# Editing a minibinder against an NlpC/P60 domain protein

The starting design was a helical minibinder of 89 residues, modelled with its first and third helices against an NlpC/P60 domain-containing protein from Actinomycetota. Every structure and every verdict on binding here came from calculation rather than experiment.

Target sequence: MSEVRKRIVAAARWGIRNEPRIHYAQVRPFPLTRELPLTTDCSGFATLCYFLAGAPDPNGLGYDGHGWTGTLLEEMENVDRRAVLRGDVVVWGEYPGHHCAIVLEPGEDPLLASHGQERGPIEIRFSIESRYQPAEVTWLSSLP

Starting binder sequence: SAEEEYQRLKAEADLHFYRARQLLKKARRDIAYLASALEEAREIARLLRRMLRIAIETRSREQLEDVARLAERLRRVIREAERIYRRAQ

The predicted pose of the binder on its target:
């Protein structure tokens, strides 16, 4: 497993540990900082995790804070469900998409870090999150 | 209104960006898709010029900065198209 992928997962787990201080809103530019409290949305949180990991911007925008699910779908490569790795991203909804999450653990029912309106970032199984997101699913990777 | 028109144009441009990127992904494996990707890019350029006109007329700093970000996005699409073309030579 690449070191970058490990760092993305570590950033996502940092977000989960700090869930009460990470609030949900669709702010742009979204924050690219470890300082708490912070406010961001699902794609802003995913992008923050990539930023903290030292990864290339999964939106292809040079970390300008204006990424969203549409630009994740635009920039990242579609991967087969069976080829999904830690740090990859899942998006619910056909373009422009309406929710995304980071893969913490791949497998038959991937474990995800998902940041939504009800709470800060949470750990949740793909099957459970999909009950709230009855839409087409796209699995995305921008890393080896 | 001018704001409503700007937002409609932006939504349309975003769709063409998505289409262009999907066509470029295909073009890496089949050069026949490159022409279609460039057609999408041309439409984006047309939409950005209309958005720029609105931003100037309304003297909107936010819209001017937004158009500048979109223009940089388009430049990256065109550079990728060039790389694909050169690789196919």
């Amino acid at each position: 497993m690449s070191e970058v992928r490990k760092r993305i997962v570590a950033a996502a787990r940092w977000g989960i540990r700090n869930e009460p201080r990470i609030h949900y809103a669709q702010v742009r530019p979204f924050p690219l900082t470890r300082e708490l409290p912070l406010t961001t949305d699902c794609s802003g949180f995913a992008t923050l995790c990539y930023f903290l990991a030292g990864a290339p911007d999964p939106n292809g925008l040079g970390y300008d804070g204006h990424g969203w699910t549409g630009t994740l779908l635009e920039e990242m490569e579609n991967v087969d469900r069976r080829a999904v790795l830690r740090g990859d991203v899942v998006v619910w909804g056909e373009y422009p998409g309406h929710h995304c999450a980071i893969v913490l653990e791949p497998g038959e029912d991937p474990l995800l870090a998902s940041h939504g309106q009800e709470r800060g970032p949470i750990e949740i199984r793909f099957s459970i999150e999909s009950r709230y997101q009855p839409a087409e699913v796209t699995w995305l990777s921008s890393l080896p | 209104s001018a704001e409503e028109e700007y937002q409609r144009l932006k939504a349309e441009a975003d769709l063409h960006f998505y289409r262009a990127r999907q066509l470029l992904k295909k073009a890496r494996r089949d050069i026949a898709y490159l022409a279609s990707a460039l057609e999408e890019a041309r439409e984006i350029a047309r939409l950005l010029r209309r958005m720029l006109r609105i931003a100037i007329e309304t003297r909107s700093r936010e819209q001017l900065e937004d158009v500048a970000r979109l223009a940089e996005r388009l430049r990256r699409v065109i550079r990728e198209a060039e790389r694909i073309y050169r690789r196919a030579q």

Along binder helix 1, D14 rested against target W68 and made a backbone hydrogen bond with target Y95, which L15 also touched. Y18 lay against target L73, E74 and Y95, and R21 formed salt bridges with target E74 and E75. Q22 hydrogen-bonded to the target backbone at L73, and K25 did so at E74 and M76. K25 also leaned on target E77, the salt-bridge partner of R28.

From binder helix 3, R69 touched target H66, R73 lay on target L61 while pairing with E74, and R76 hydrogen-bonded to the backbone of target G60.

Each step edited the working design, meaning the best so far, and was compared with it.

## Step 1: L15A and K25T

L15A with K25T was predicted to be very harmful, and no reliable bound arrangement emerged. L15 had covered target Y95, while K25 had reached the target backbone at E74 and M76. Both replacements were shorter and probably could not span those gaps, though either might have caused the loss. The starting design was retained.

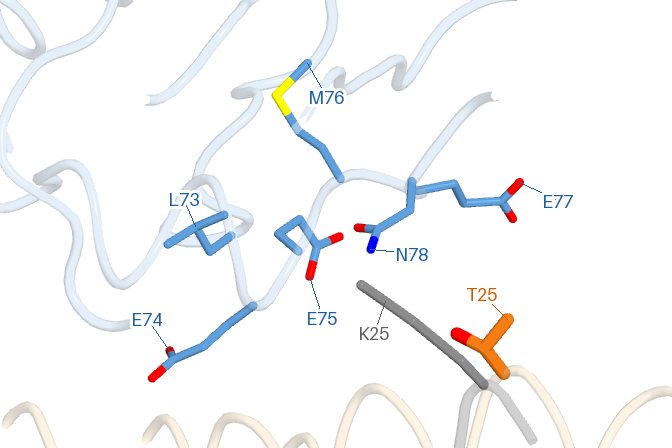
K25T beside target residues L73 to N78, with the old side chain gray, the new one orange and the target blue. In every panel, a dashed line is a polar contact in that particular model; the text goes by what most predictions agree on, which may be fewer bonds.

## Step 2: F17I and R87A

Predicted binding was improved by F17I with R87A, and both were carried forward. On helix 1, F17 had only grazed target E74, whereas I17 packed against it, perhaps because the compact, branched side chain fitted better. Position 87 on helix 3 had no lasting target contact in either form, but its contribution could not be separated out.

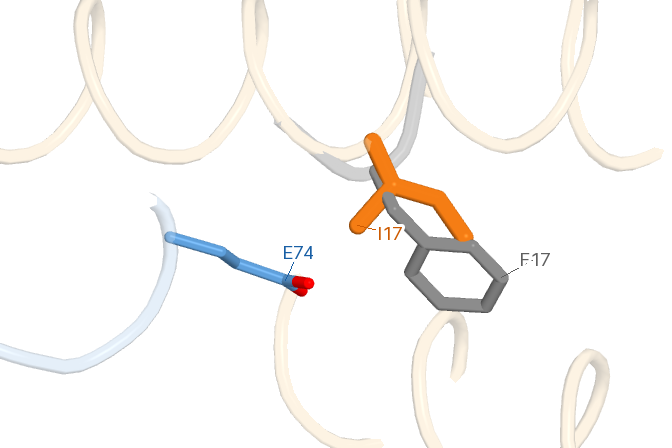
F17I next to target E74.

## Step 3: I17N and R21H

I17N with R21H left predicted binding essentially unchanged, and neither was kept. N17 replaced packing on target E74 with a hydrogen bond. H21 still touched E74 but lost arginine's salt bridges to E74 and E75, while K25 gained a hydrogen bond to the backbone of target L73. Either the new bonds compensated or those salt bridges were worth little.

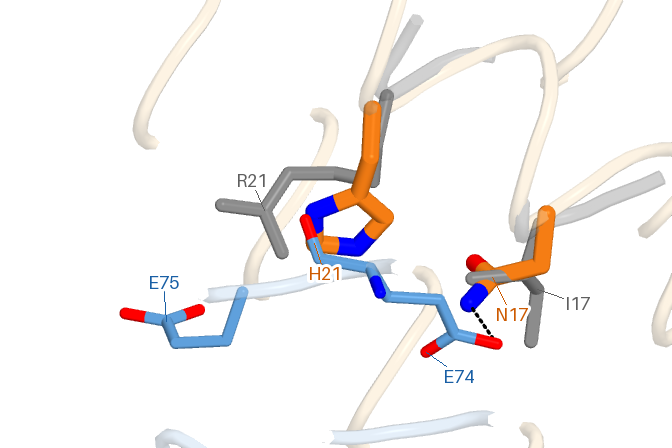
R21H and I17N near target E74 and E75.

## Step 4: R73F and R76N

The calculation strongly disfavored R73F with R76N, giving no trustworthy placement, so both were discarded. R73 had combined packing on target L61 with a salt bridge to E74, which phenylalanine cannot form. Asparagine was perhaps too short to reach the backbone of target G60 as R76 had. The pair also removed positive charge facing an acidic surface.

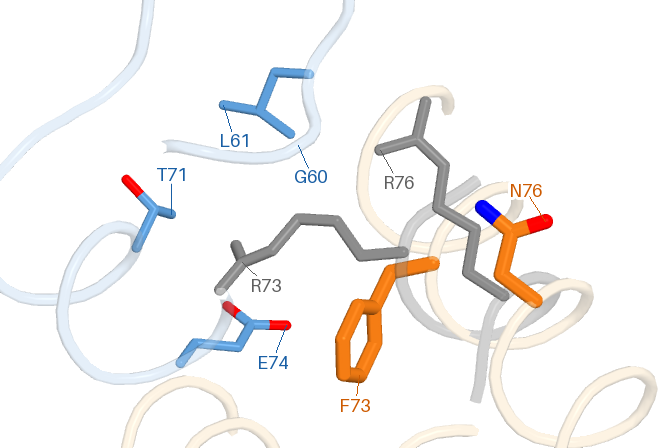
R76N and R73F, laid onto the earlier design's pose, with target G60, L61, T71 and E74.

## Step 5: R21K

R21K was predicted to be harmless but brought no gain, so arginine stayed. Lysine, also long and positively charged, preserved the packing on target E74 and the salt bridges to E74 and E75.

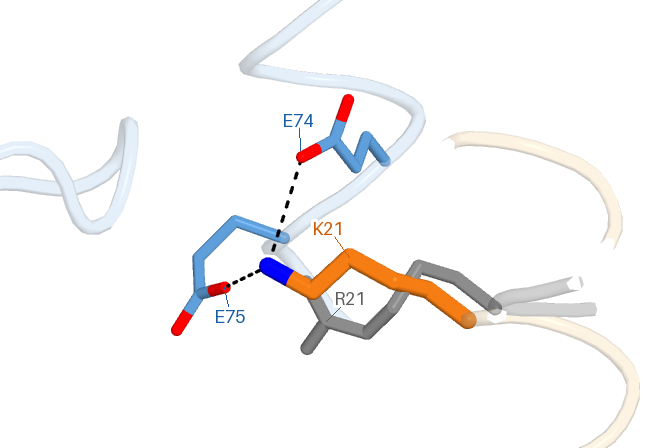
R21K alongside target E74 and E75.

## Step 6: I17N and R73K

Predicted affinity fell with I17N and R73K, and the pair was dropped. N17 again hydrogen-bonded to target E74. K73 merely brushed E74, losing both the salt bridge and the packing on target L61, and binder R69 came away from target H66. Since I17N had been tolerated in step 3, albeit with another partner, R73K was the likelier cause. Arginine's longer reach and broad, flat tip may have mattered beyond its charge.

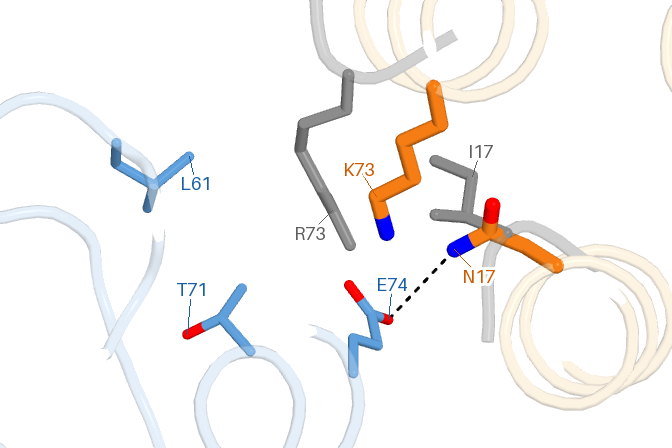
R73K and I17N with target L61, T71 and E74.

## Step 7: Y18I and R21K

Y18I with R21K sharply reduced predicted binding, leaving no dependable model of the complex, and was rejected. R21K alone had been neutral, which pointed to Y18I. The tyrosine had lain against target L73 and Y95, and a smaller, branched isoleucine presumably could not replace its broad aromatic surface.

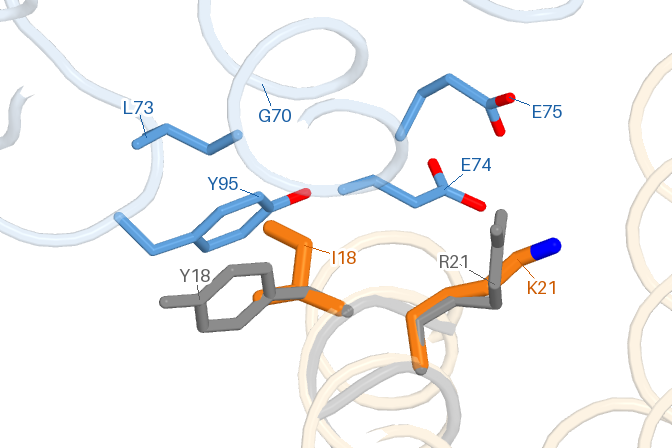
R21K and Y18I, laid onto the earlier design's pose, near target L73, E74, E75 and Y95.

## Step 8: R21L and R69Q

R21L with R69Q was predicted to be harmful and was set aside. L21 still packed on target E74 but made no salt bridges, and Q69 lost arginine's contact with target H66. Although K25 gained a hydrogen bond to the backbone of target L73, D14 lost its hydrogen bond with target Y95, L15 left that residue, and R73 left target L61. Losing the salt bridges had been tolerated in step 3, so R69Q or a subtle shift of the whole binder seemed the better explanation.

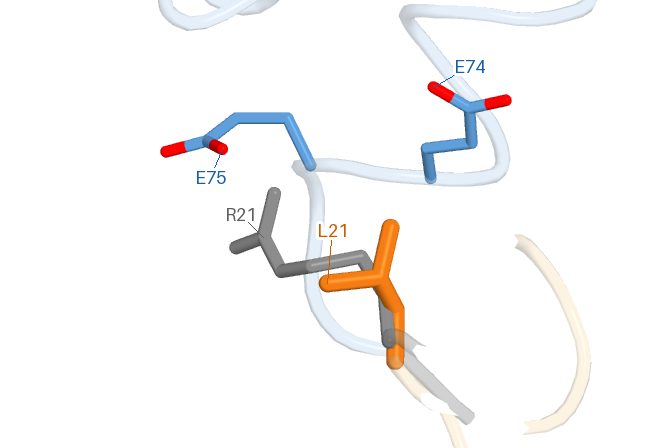
R21L beside target E74 and E75.

## Step 9: L15F, Y18R, R28G and R73K

Predicted affinity fell steeply with L15F, Y18R, R28G and R73K, and none was adopted. With no credible bound structure, only the old contacts offered clues. L15 and Y18 had packed on target Y95, R28 had paired with target E77, and R73 had spanned target L61 and E74. Added bulk, a charge replacing an aromatic ring, or lost salt bridges could each have contributed.

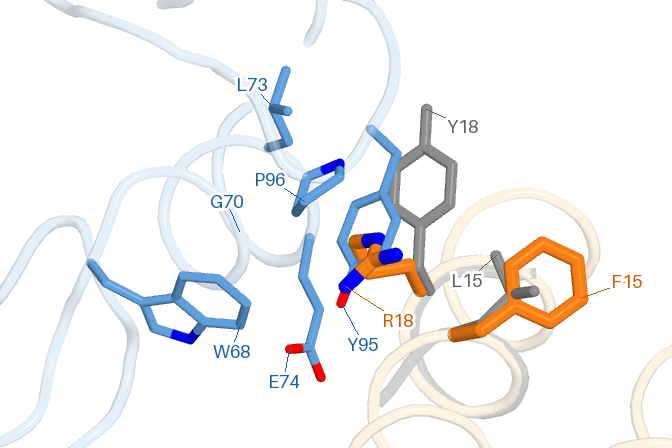
Y18R and L15F, laid onto the earlier design's pose, near target W68, L73, E74 and Y95.

## Step 10: R21N

With R21N, predicted binding was about the same, and the working design stood. N21 packed on target E74 without salt bridges, while K25 picked up packing on target E77 and R76 on target G60. This single edit indicated that position 21 did not need a positive charge, despite the glutamates beside it.

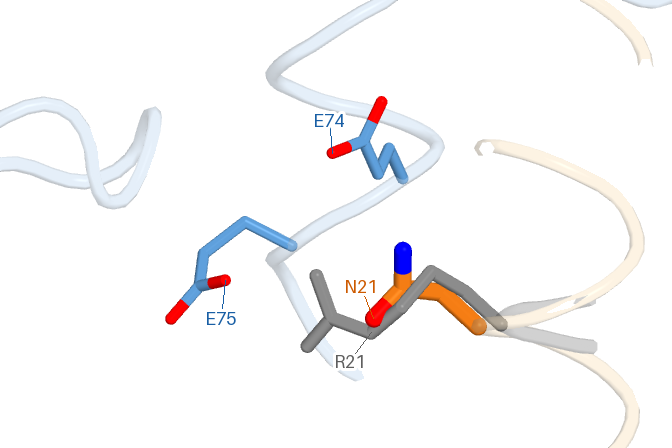
R21N next to target E74 and E75.

## Step 11: R21S and A68G

R21S with A68G was favored by the calculation, and both entered the working design. S21 gave up the salt bridges but still touched target E74, and R76 gained packing on target G60. Binder position 68, on helix 3, made no lasting target contact before or after. The contacts did not clearly explain the gain, since similar changes in step 10 had been neutral.

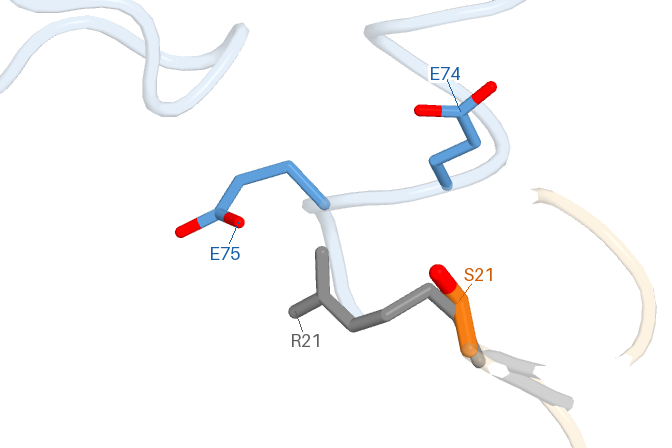
R21S near target E74 and E75.

## Step 12: R76K

Predicted affinity rose with R76K, which was kept. By then R76 also formed a salt bridge with target E75. Lysine preserved this and the hydrogen bond to the backbone of target G60, losing only the packing on G60. Its smaller charged tip may have suited the spot, although no new contact accounted for the improvement.

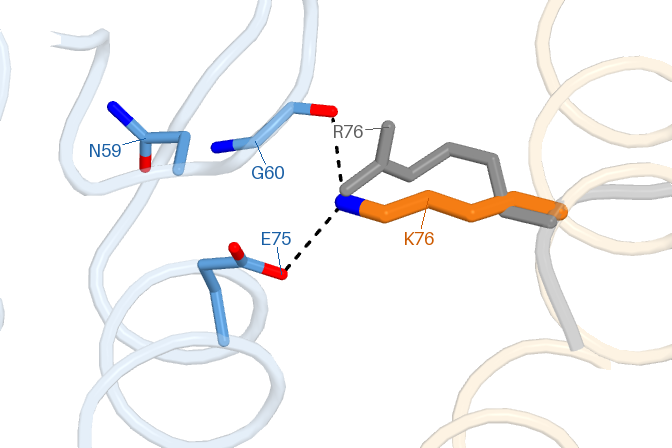
R76K with target N59, G60 and E75.

## Step 13: A32S and R49V

A32S with R49V was predicted to be neutral, and neither was taken up. Both lay on binder helix 2 and had no persistent contact with the target in either form.

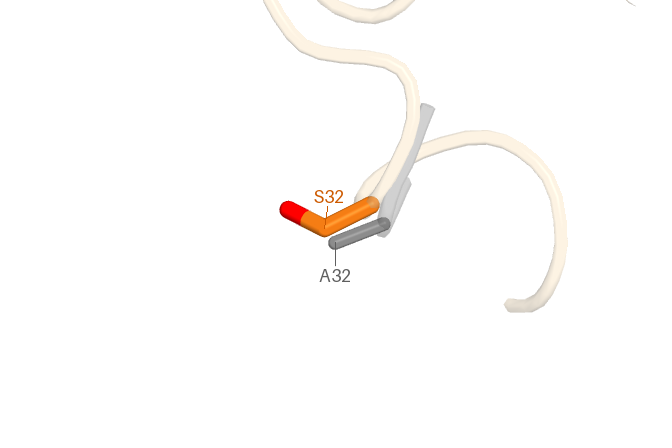
A32S, with no target residue close enough to be drawn.

## Step 14: R49V

R49V alone also left predicted binding unchanged and was not kept. Exchanging a charged side chain for a hydrophobic one apparently mattered little at this position outside the interface.

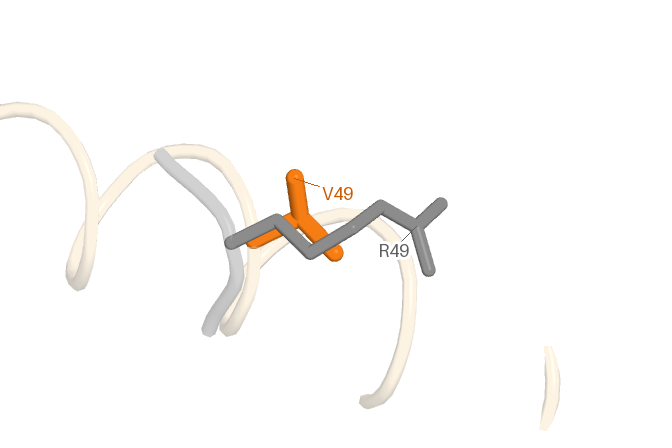
R49V, with no target residue near enough to show.

## Step 15: R19K, R42E, L64I and E72A

Together, R19K, R42E, L64I and E72A were predicted to be helpful, and all were carried forward. They were spread over the three binder helices, and none held a lasting target contact before or after. Effects on helix packing or overall charge were possible, but the contacts offered no explanation and no edit could be singled out.

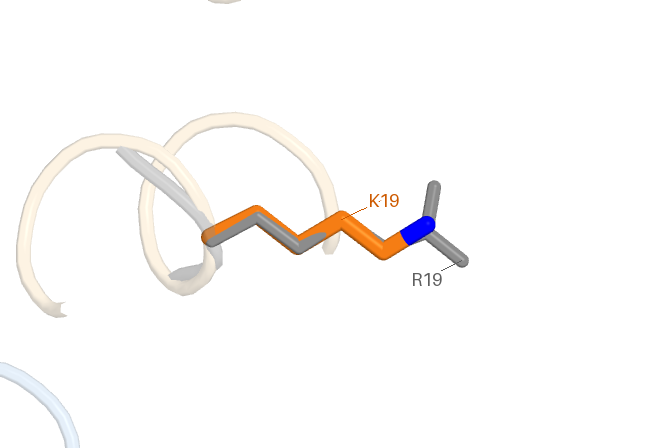
R19K, with no target residue within drawing range.

## Step 16: D14N, S21E, K25V and R69K

The calculation heavily disfavored D14N, S21E, K25V and R69K, finding no convincing way to seat the binder, and the set was rejected. D14 had engaged target W68 and Y95, R69 had touched target H66, and S21 had only skimmed target E74. A glutamate at 21 might have repelled E74 and E75, and valine could not make lysine's side-chain hydrogen bonds to the target backbone. The blame could not be apportioned.

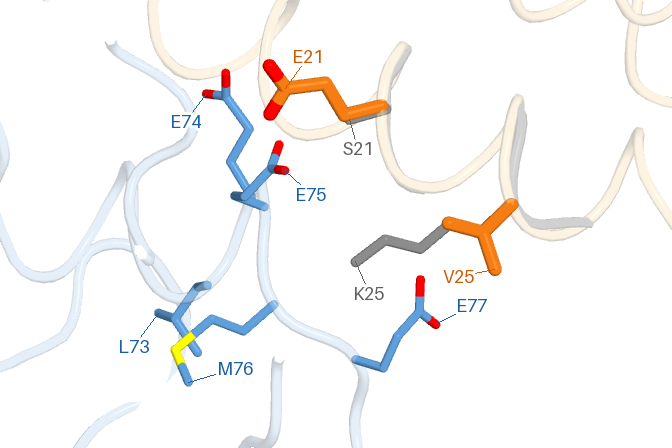
K25V and S21E, laid onto the earlier design's pose, beside target residues L73 to E77.

## The final design

The best design came from step 15 and carried F17I, R19K, R21S, R42E, L64I, A68G, E72A, R76K and R87A. Its interface was modelled with confidence, and its predicted binding was far better than at the start.

Final binder sequence: SAEEEYQRLKAEADLHIYKASQLLKKARRDIAYLASALEEAEEIARLLRRMLRIAIETRSREQIEDVGRLAARLRKVIREAERIYRAAQ

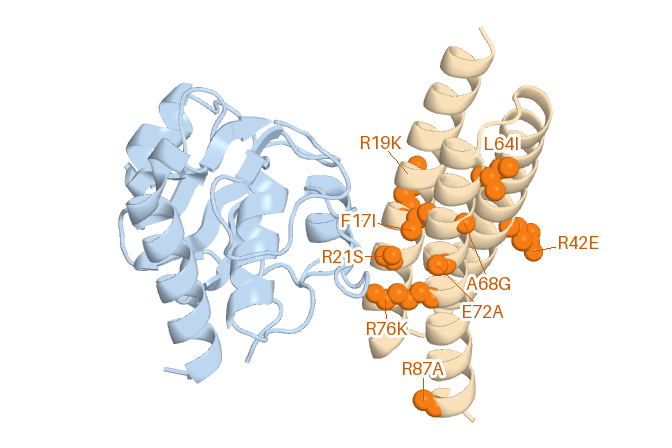
The whole final complex, with the target pale blue, the binder pale orange and the side chains that differ from the start as orange spheres.

## What the predictions favored

Against the target's W68, L73 and Y95, the predictions favored keeping binder D14, hydrophobic L15 and especially aromatic Y18. Along the target's acidic stretch, they favored long side chains able to donate hydrogen bonds: Q22 and K25 to the backbone, and positively charged R28 to E77. Q22 was never varied, and most of these positions changed only in combination, so their individual importance remained an inference.

On helix 3, the preferred arrangement had R69 against target H66, arginine at 73 spanning target L61 and E74, and lysine at 76 linking target G60 and E75. Binder position 21 was permissive, accepting small neutral residues, though glutamate appeared there only in a strongly disfavored variant.

The calculations argued against removing the ring at 18, shortening K25, or replacing R69 or R73, even with lysine. Positive charge seemed useful where a side chain could also pack or reach the target backbone, but a salt bridge in the model was not always a predicted benefit.